# Substitutions in a minibinder against a Roadblock/LAMTOR2 domain-containing protein

The surface covered on this Roadblock/LAMTOR2 domain-containing protein consists of an exposed β-strand edge, a neighboring helix and the loops around them. A 64-residue minibinder lays its first strand along that edge and rests its own helix against the target's.

Target sequence: MTQFGGEIGLNPEDILRLEPEITYITNNSNIEAIALVTETGYQIAYAALPTYTVDSDALSGIASALLMTGKLTMNSVFQESLVEAIIRADNGYVVVTNAGRFVLVGAGRDIKNLMTTVKVFRIAAQRIESNFPVL

Starting binder: MFKIQFKLPDGRKLYIEKIKNKKGKDVWRVRIGKETETVESNPDDDDETLRKLIKKLLKKVEKQ

Modelled complex:
Amino acid sequence: MTQFGGEIGLNPEDILRLEPEITYITNNSNIEAIALVTETGYQIAYAALPTYTVDSDALSGIASALLMTGKLTMNSVFQESLVEAIIRADNGYVVVTNAGRFVLVGAGRDIKNLMTTVKVFRIAAQRIESNFPVL
Amino acid sequence: MFKIQFKLPDGRKLYIEKIKNKKGKDVWRVRIGKETETVESNPDDDDETLRKLIKKLLKKVEKQ
């Protein structure tokens, strides 16, 4: 089927470039779910543990809003570009960052090594940006 | 083990997962709709093994 308008799935070569980064995150962090979304919140990739029961679309749908709010905050307060947004509770976290033309969002409950998880996330996001720069 | 999915341009989803076979060995399984492909996981070469498996599945689906 011919695609119209703005929402586009991944062609095979894009999948081959993205899968290793998702596996990198899952192998090197305690994250429980990951989504890769467009700027408008359209989910193009999703990975989760079997025990993660939260609706995948909920994670994807709020990712661009969180990132937009974080960008506005850093720009308004300090005139700085946002690197990532982190929302943390006692037993849960969400991390959102740009990954080139995409938004990368992840969620997990084990906060013990949150900053290590954020570093893994940032590395993966940088690698995705290298292959999928903003046009 | 994580279950991964990607959206394809035609709206279908590609699923990727690592499962155990009857012998207890790790196996990659990829699926689009009813079409499935599997291969034993090779830790030394998993990226290339999975790449080949995904390409094989996509070719199979395109011929339908």

All structures and binding effects described here come from a prediction model, so they are plausible estimates and not measurements. Each candidate is compared with the parent, the best design so far, and its substitutions are carried forward only where stated. Substitutions are always in the binder, and the residues they contact belong to the target.

## The binder helix and the ends of the first strand

The first candidate, L58V, shortens a helix leucine that rests on target P12. The change is predicted to be neutral. Valine still reaches P12, so a smaller nonpolar group appears sufficient.

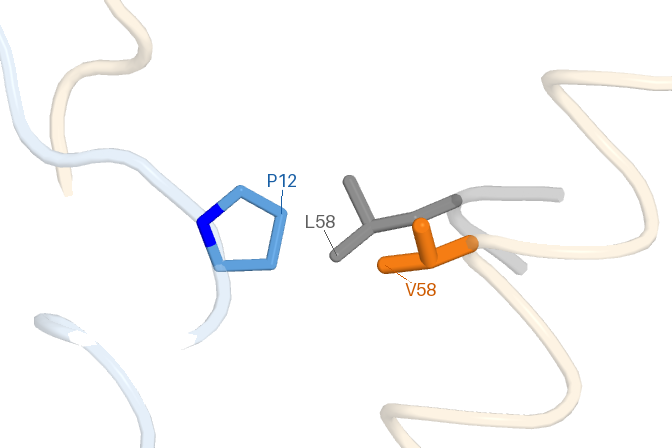
L58V beside target P12, with the old side chain in gray, the new one in orange and target residues in blue. Here and below, any dashes link polar atoms that lie close in one sampled model; the discussion ignores those that don't recur across predictions.

F2M and I16K come together. Binder F2 lies in a loop against target T26, I31, E32 and A47 through L49, while binder I16, on the second strand, only grazes E19. The predicted effect is strongly negative, and no reliable bound arrangement emerges. Losing the ring or putting a charge in place of isoleucine could each be responsible.

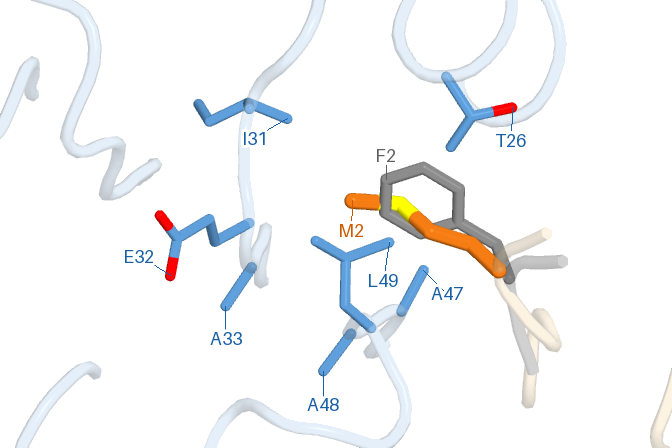
F2M with target T26, I31, E32 and A47 through L49.

L8E replaces a first-strand leucine that brushes target G9, L10 and I15, and accompanies R51E, at a helix arginine lying against L16. The pair is computed to be highly unfavorable, leaving the binder's placement uncertain. Both add negative charge near an already acidic target helix, a plausible cause that cannot be assigned to either alone.

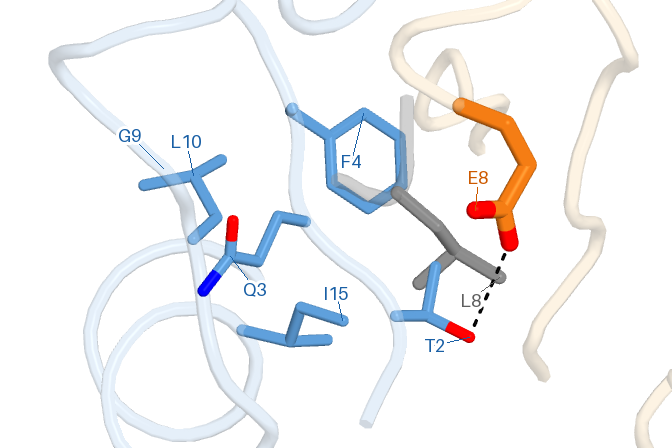
L8E near target G9, L10 and I15.

F2A removes the ring that spans target T26, I31, E32 and A47 through L49. The candidate comes out level in the prediction. Alanine retains T26, A47 and A48, so the ring's wider coverage seems dispensable. This casts suspicion on I16K in the earlier pair, without proving it responsible.

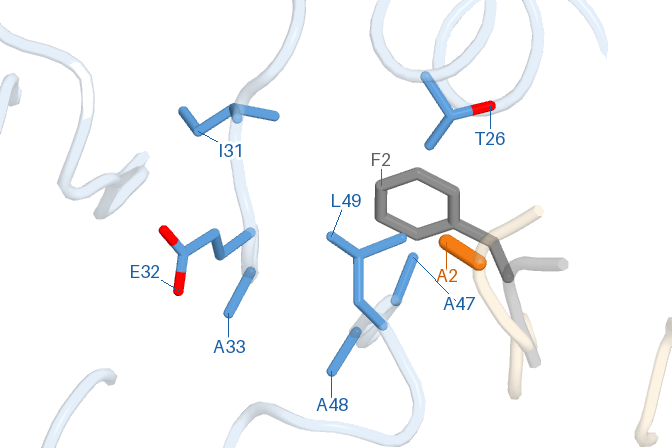
F2A with target T26, I31, E32 and A47 through L49.

## Along the paired strands

I4E puts an acid where first-strand isoleucine contacts target I22 and A47. Predicted binding is essentially unchanged. Glutamate keeps both contacts and adds E19, despite their like charges; its methylene groups may stand in for the isoleucine.

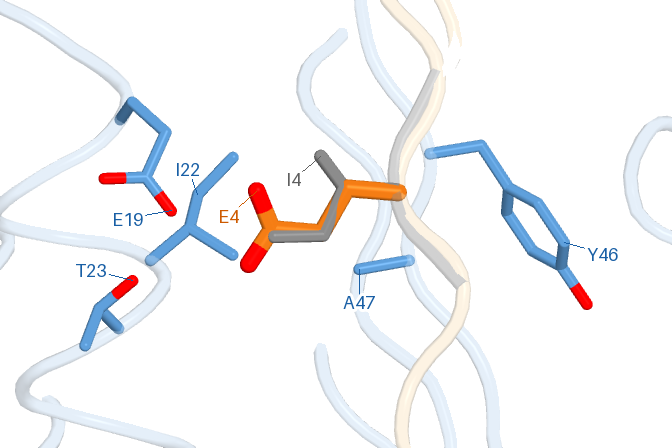
I4E among target E19, I22 and A47.

K3A and K7N alter two lysines on the same strand. Binder K3 shares a backbone hydrogen bond with target A48. Binder K7 pairs with the L10 and I44 backbones, lies along Y42, Q43 and I44, and hydrogen-bonds to the Q43 backbone. This candidate is predicted to bind more weakly. The bonds to A48 and L10 disappear, as does the packing at position 7, although asparagine still bonds to Q43 and I44. Looser strand pairing is a likely cause, and either substitution could contribute.

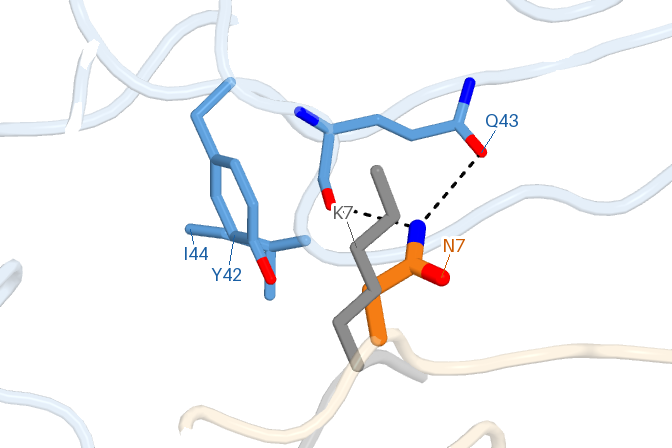
K7N beside target Y42, Q43 and I44.

The next candidate combines F2H, at the ring covering target T26 and its neighbors, with K7L, at the lysine along Y42 through I44. It comes out ahead in the prediction and becomes the parent. Histidine keeps T26 and L49, while leucine packs against G9 and I44 and preserves the backbone bonds to L10 and I44. Elsewhere, binder W28 gains contact with target E19, and binder K3 loses its bond to A48. A nonpolar side chain may suit the surface near I44, though neither substitution is isolated.

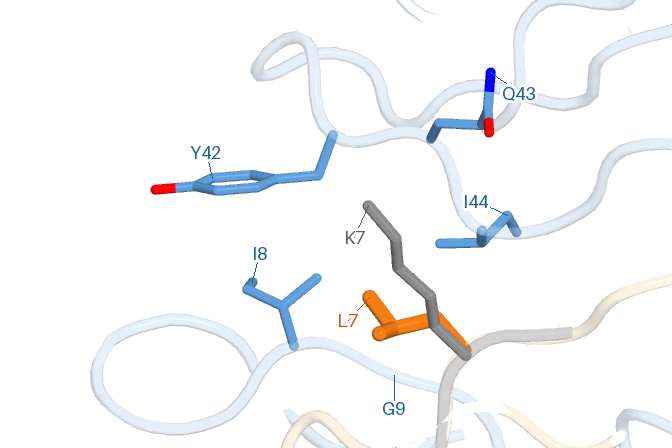
K7L with target I8, G9 and Y42 through I44.

K3N and I4L change a lysine now only skimming target Y46 through A48 and an isoleucine resting on I22. Together they are predicted to be deleterious. Asparagine restores the backbone bond to A48 and leucine contacts I22 and A47, but binder F6 loses target L18 and binder W28 loses E19. Altered branching at position 4 might disturb neighboring packing, though K3N could equally matter.

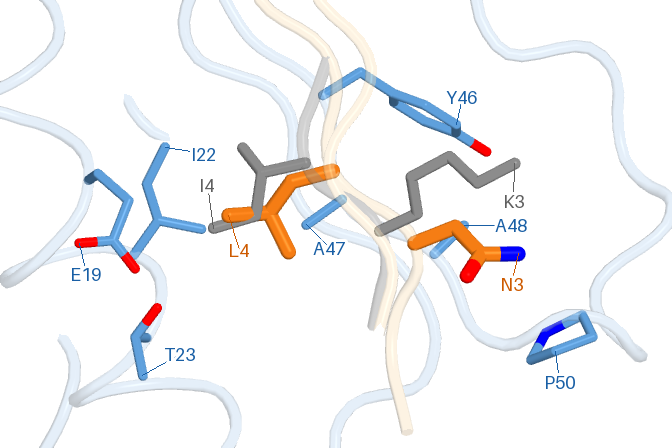
I4L and K3N near target I22 and Y46 through A48.

Q5K replaces a glutamine whose backbone pairs with target Y46. The predicted effect is negative. Lysine keeps that bond and adds packing against Y46, while binder R51 loses a salt bridge to target E13 and binder L50 leaves L16. The local contacts do not explain the decline.

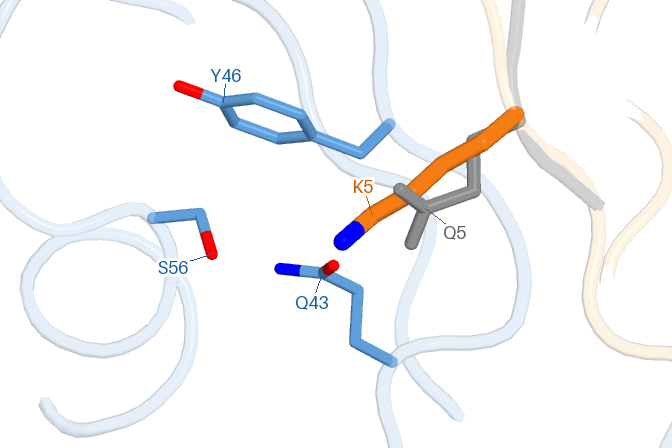
Q5K with target Q43, Y46 and S56.

H2F returns phenylalanine to the position touching target T26 and L49, alongside E17D at a second-strand residue with no persistent target contact. The combination is predicted to be neutral, although the ring regains its original broad coverage. This suggests that K7L supplied more of the earlier gain than F2H, provided E17D masks nothing.

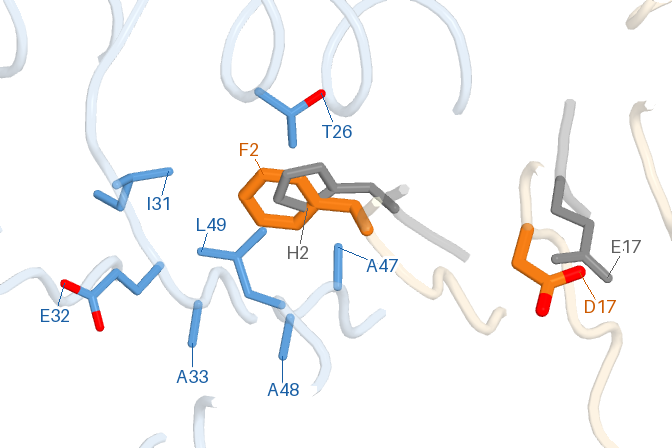
The H2F and E17D candidate, with target T26, I31, E32 and A47 through L49.

## Facing the target helix

W28H changes a third-strand tryptophan lying on target E19, and D47S a helix aspartate at the fringe of L16. The prediction shows no appreciable difference. Neither new residue holds a lasting target contact, which suggests that both sites are peripheral.

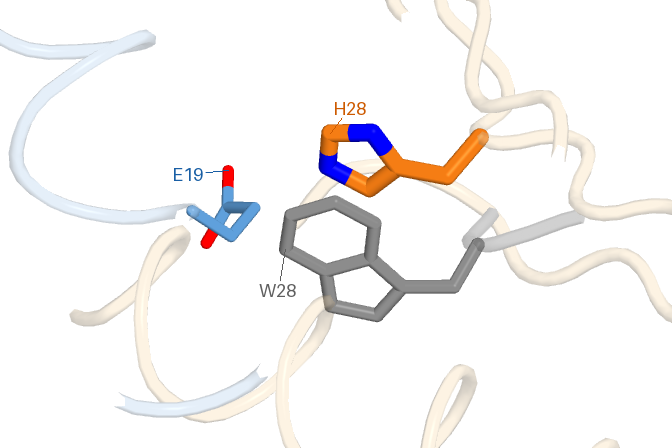
W28H near target E19.

F6N and L14M are tested together. Binder F6 sits between the target's helix and strand, among L10, I15, L18, E19, I22 and A45; binder L14, on the second strand, touches I15. The candidate falls far behind in the prediction, with no dependable binding geometry. A small polar amide is probably a poor filling for this largely hydrophobic pocket, although L14M may contribute.

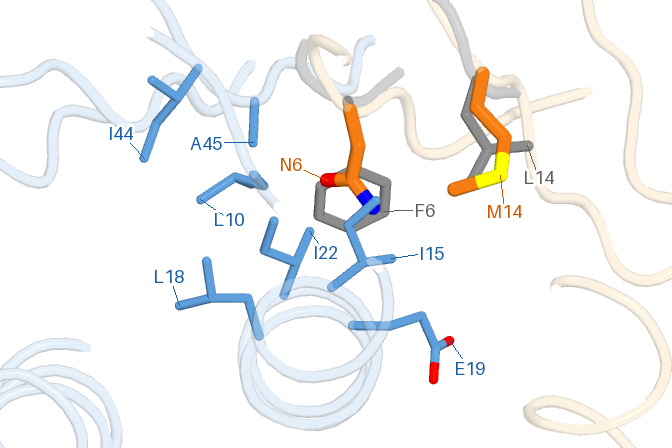
F6N and L14M laid onto the parent's pose, with target L10, I15, L18, I22 and A45.

I4N changes only the isoleucine against target I22. It is computed to be strongly unfavorable. Asparagine makes just glancing contact with I22, A47 and their neighbors. Since glutamate was tolerated in the starting design, polarity alone is an inadequate explanation; asparagine may have too little aliphatic length to pack here.

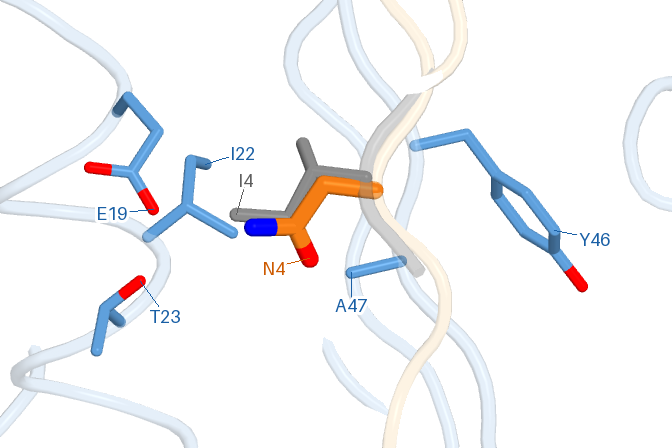
I4N among target E19, I22, T23, Y46 and A47.

L57F enlarges a helix residue that has no stable contact with the target. The substitution is predicted to be beneficial and is carried forward. Phenylalanine also stays clear of the target. Binder H2 gains A47, A48 and a hydrogen bond to the I31 backbone, but the same shifts occurred in candidates that fell behind, so they do not explain the gain. Improved packing within the binder is one possibility.

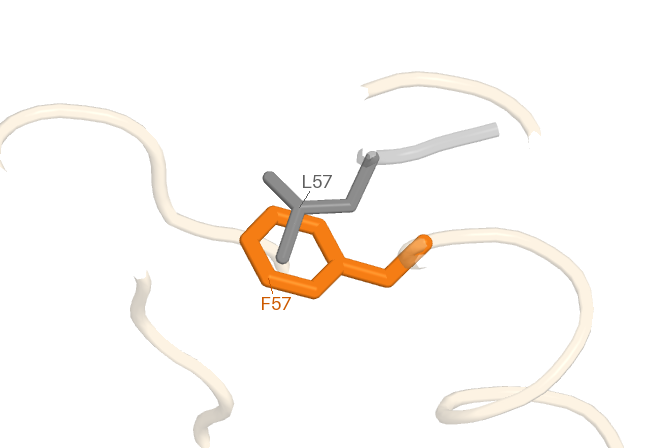
L57F, with no target residue close enough to be drawn.

## The amino-terminal loops and the adjoining strand

M1D changes the terminal methionine, which lightly touches target A48 through P50, while P9K replaces a loop proline against G9 and L10. This candidate is predicted to bind more tightly and becomes the parent. Aspartate remains marginal. Lysine packs along G9 through N11, hydrogen-bonds to the G6 backbone and forms a backbone bond with L10. Unlike proline, it has a backbone NH to donate, which may extend the pairing, although the two substitutions are not separated.

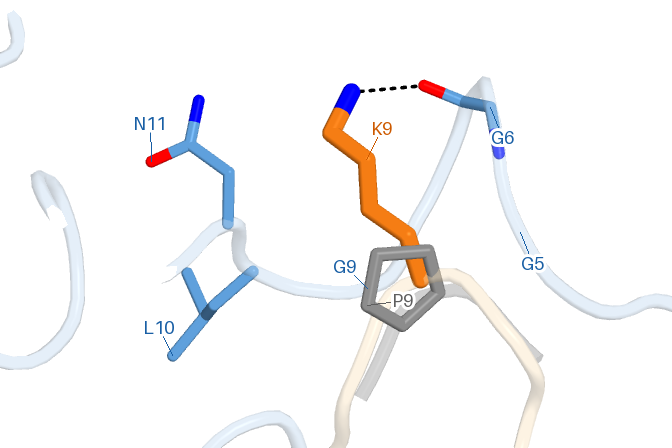
P9K beside target G5, G6 and G9 through N11.

F6M replaces the ring in the pocket around target L10, L18 and I22, and L8F enlarges the leucine that brushes G9, L10 and I15. The predicted effect is negligible. Methionine keeps all the pocket contacts, and the new phenylalanine reaches P12 and I15, while binder K9 loses some packing. Hydrophobic bulk at position 6 seems to matter more than aromaticity, unless L8F compensates.

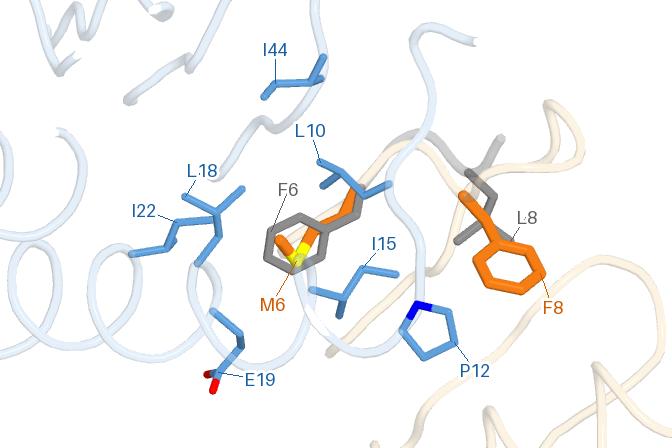
F6M and L8F among target L10, P12, I15, L18 and I22.

Q5K is tried on the current parent, where glutamine both pairs with and packs against target Y46. Here it is predicted to be neutral. Lysine preserves both interactions, and the earlier penalty appears to depend on the surrounding design.

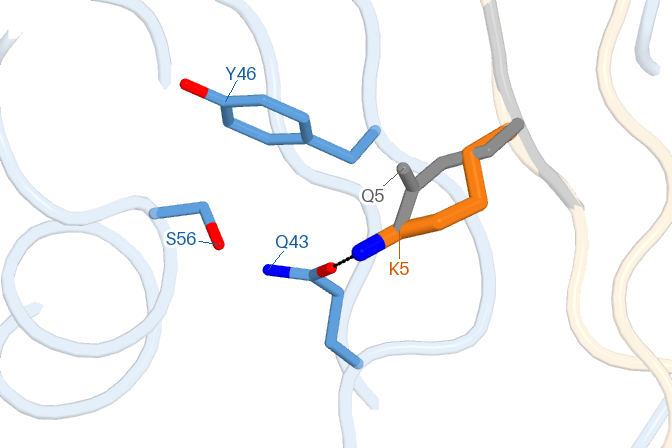
Q5K with target Q43, Y46 and S56.

Q5K, again at the glutamine against target Y46, is then combined with V39A, at a fourth-strand valine with no regular target contact. The candidate comes out even with the parent in the prediction. Lysine keeps the backbone bond but loses the packing, and alanine remains off the interface. The main chain at position 5 thus seems more important than its packing on Y46.

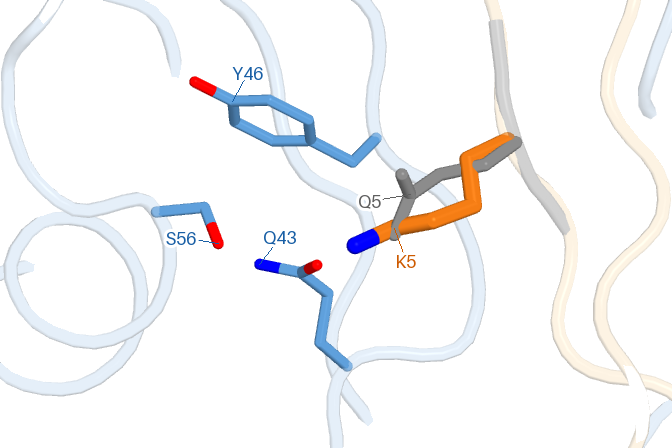
Q5K in the candidate also carrying V39A, with target Q43, Y46 and S56.

## The interface as a whole

The best design carries M1D, F2H, K7L, P9K and L57F. It comes out far ahead of the starting binder in the prediction, with a confidently modelled interface.

Final binder: DHKIQFLLKDGRKLYIEKIKNKKGKDVWRVRIGKETETVESNPDDDDETLRKLIKKFLKKVEKQ

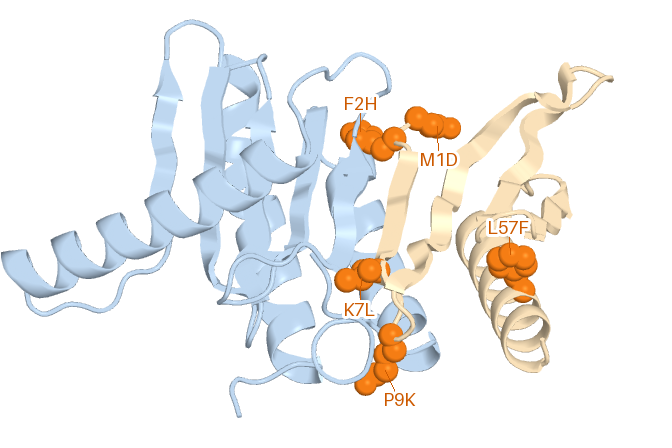
The final complex, with the target in pale blue, the binder in pale orange and side chains that differ from the start as orange spheres.

The predictions favor a binder strand whose positions 3, 5 and 7 pair with the backbones of target A48, Y46 and I44, with positions 7 and 9 also bonding to L10. They favor a bulky hydrophobic residue at position 6, phenylalanine or methionine, and a side chain at position 4 able to pack on I22 and A47, with isoleucine the safest choice. Leucine at 7 and lysine at 9 each belong to a favorable pair. Binder L14 and the helix residues L50, I54, K55 and L58 cover the target helix from P12 to E19, while phenylalanine at 57 helps without touching it. Position 2 is permissive, accepting phenylalanine, histidine or alanine.

The clearest thing to avoid is asparagine at position 4. On the evidence of paired substitutions, the predictions also disfavor asparagine at 6 or 7, lysine at 16, acids at 8 and 51, and K3N with I4L.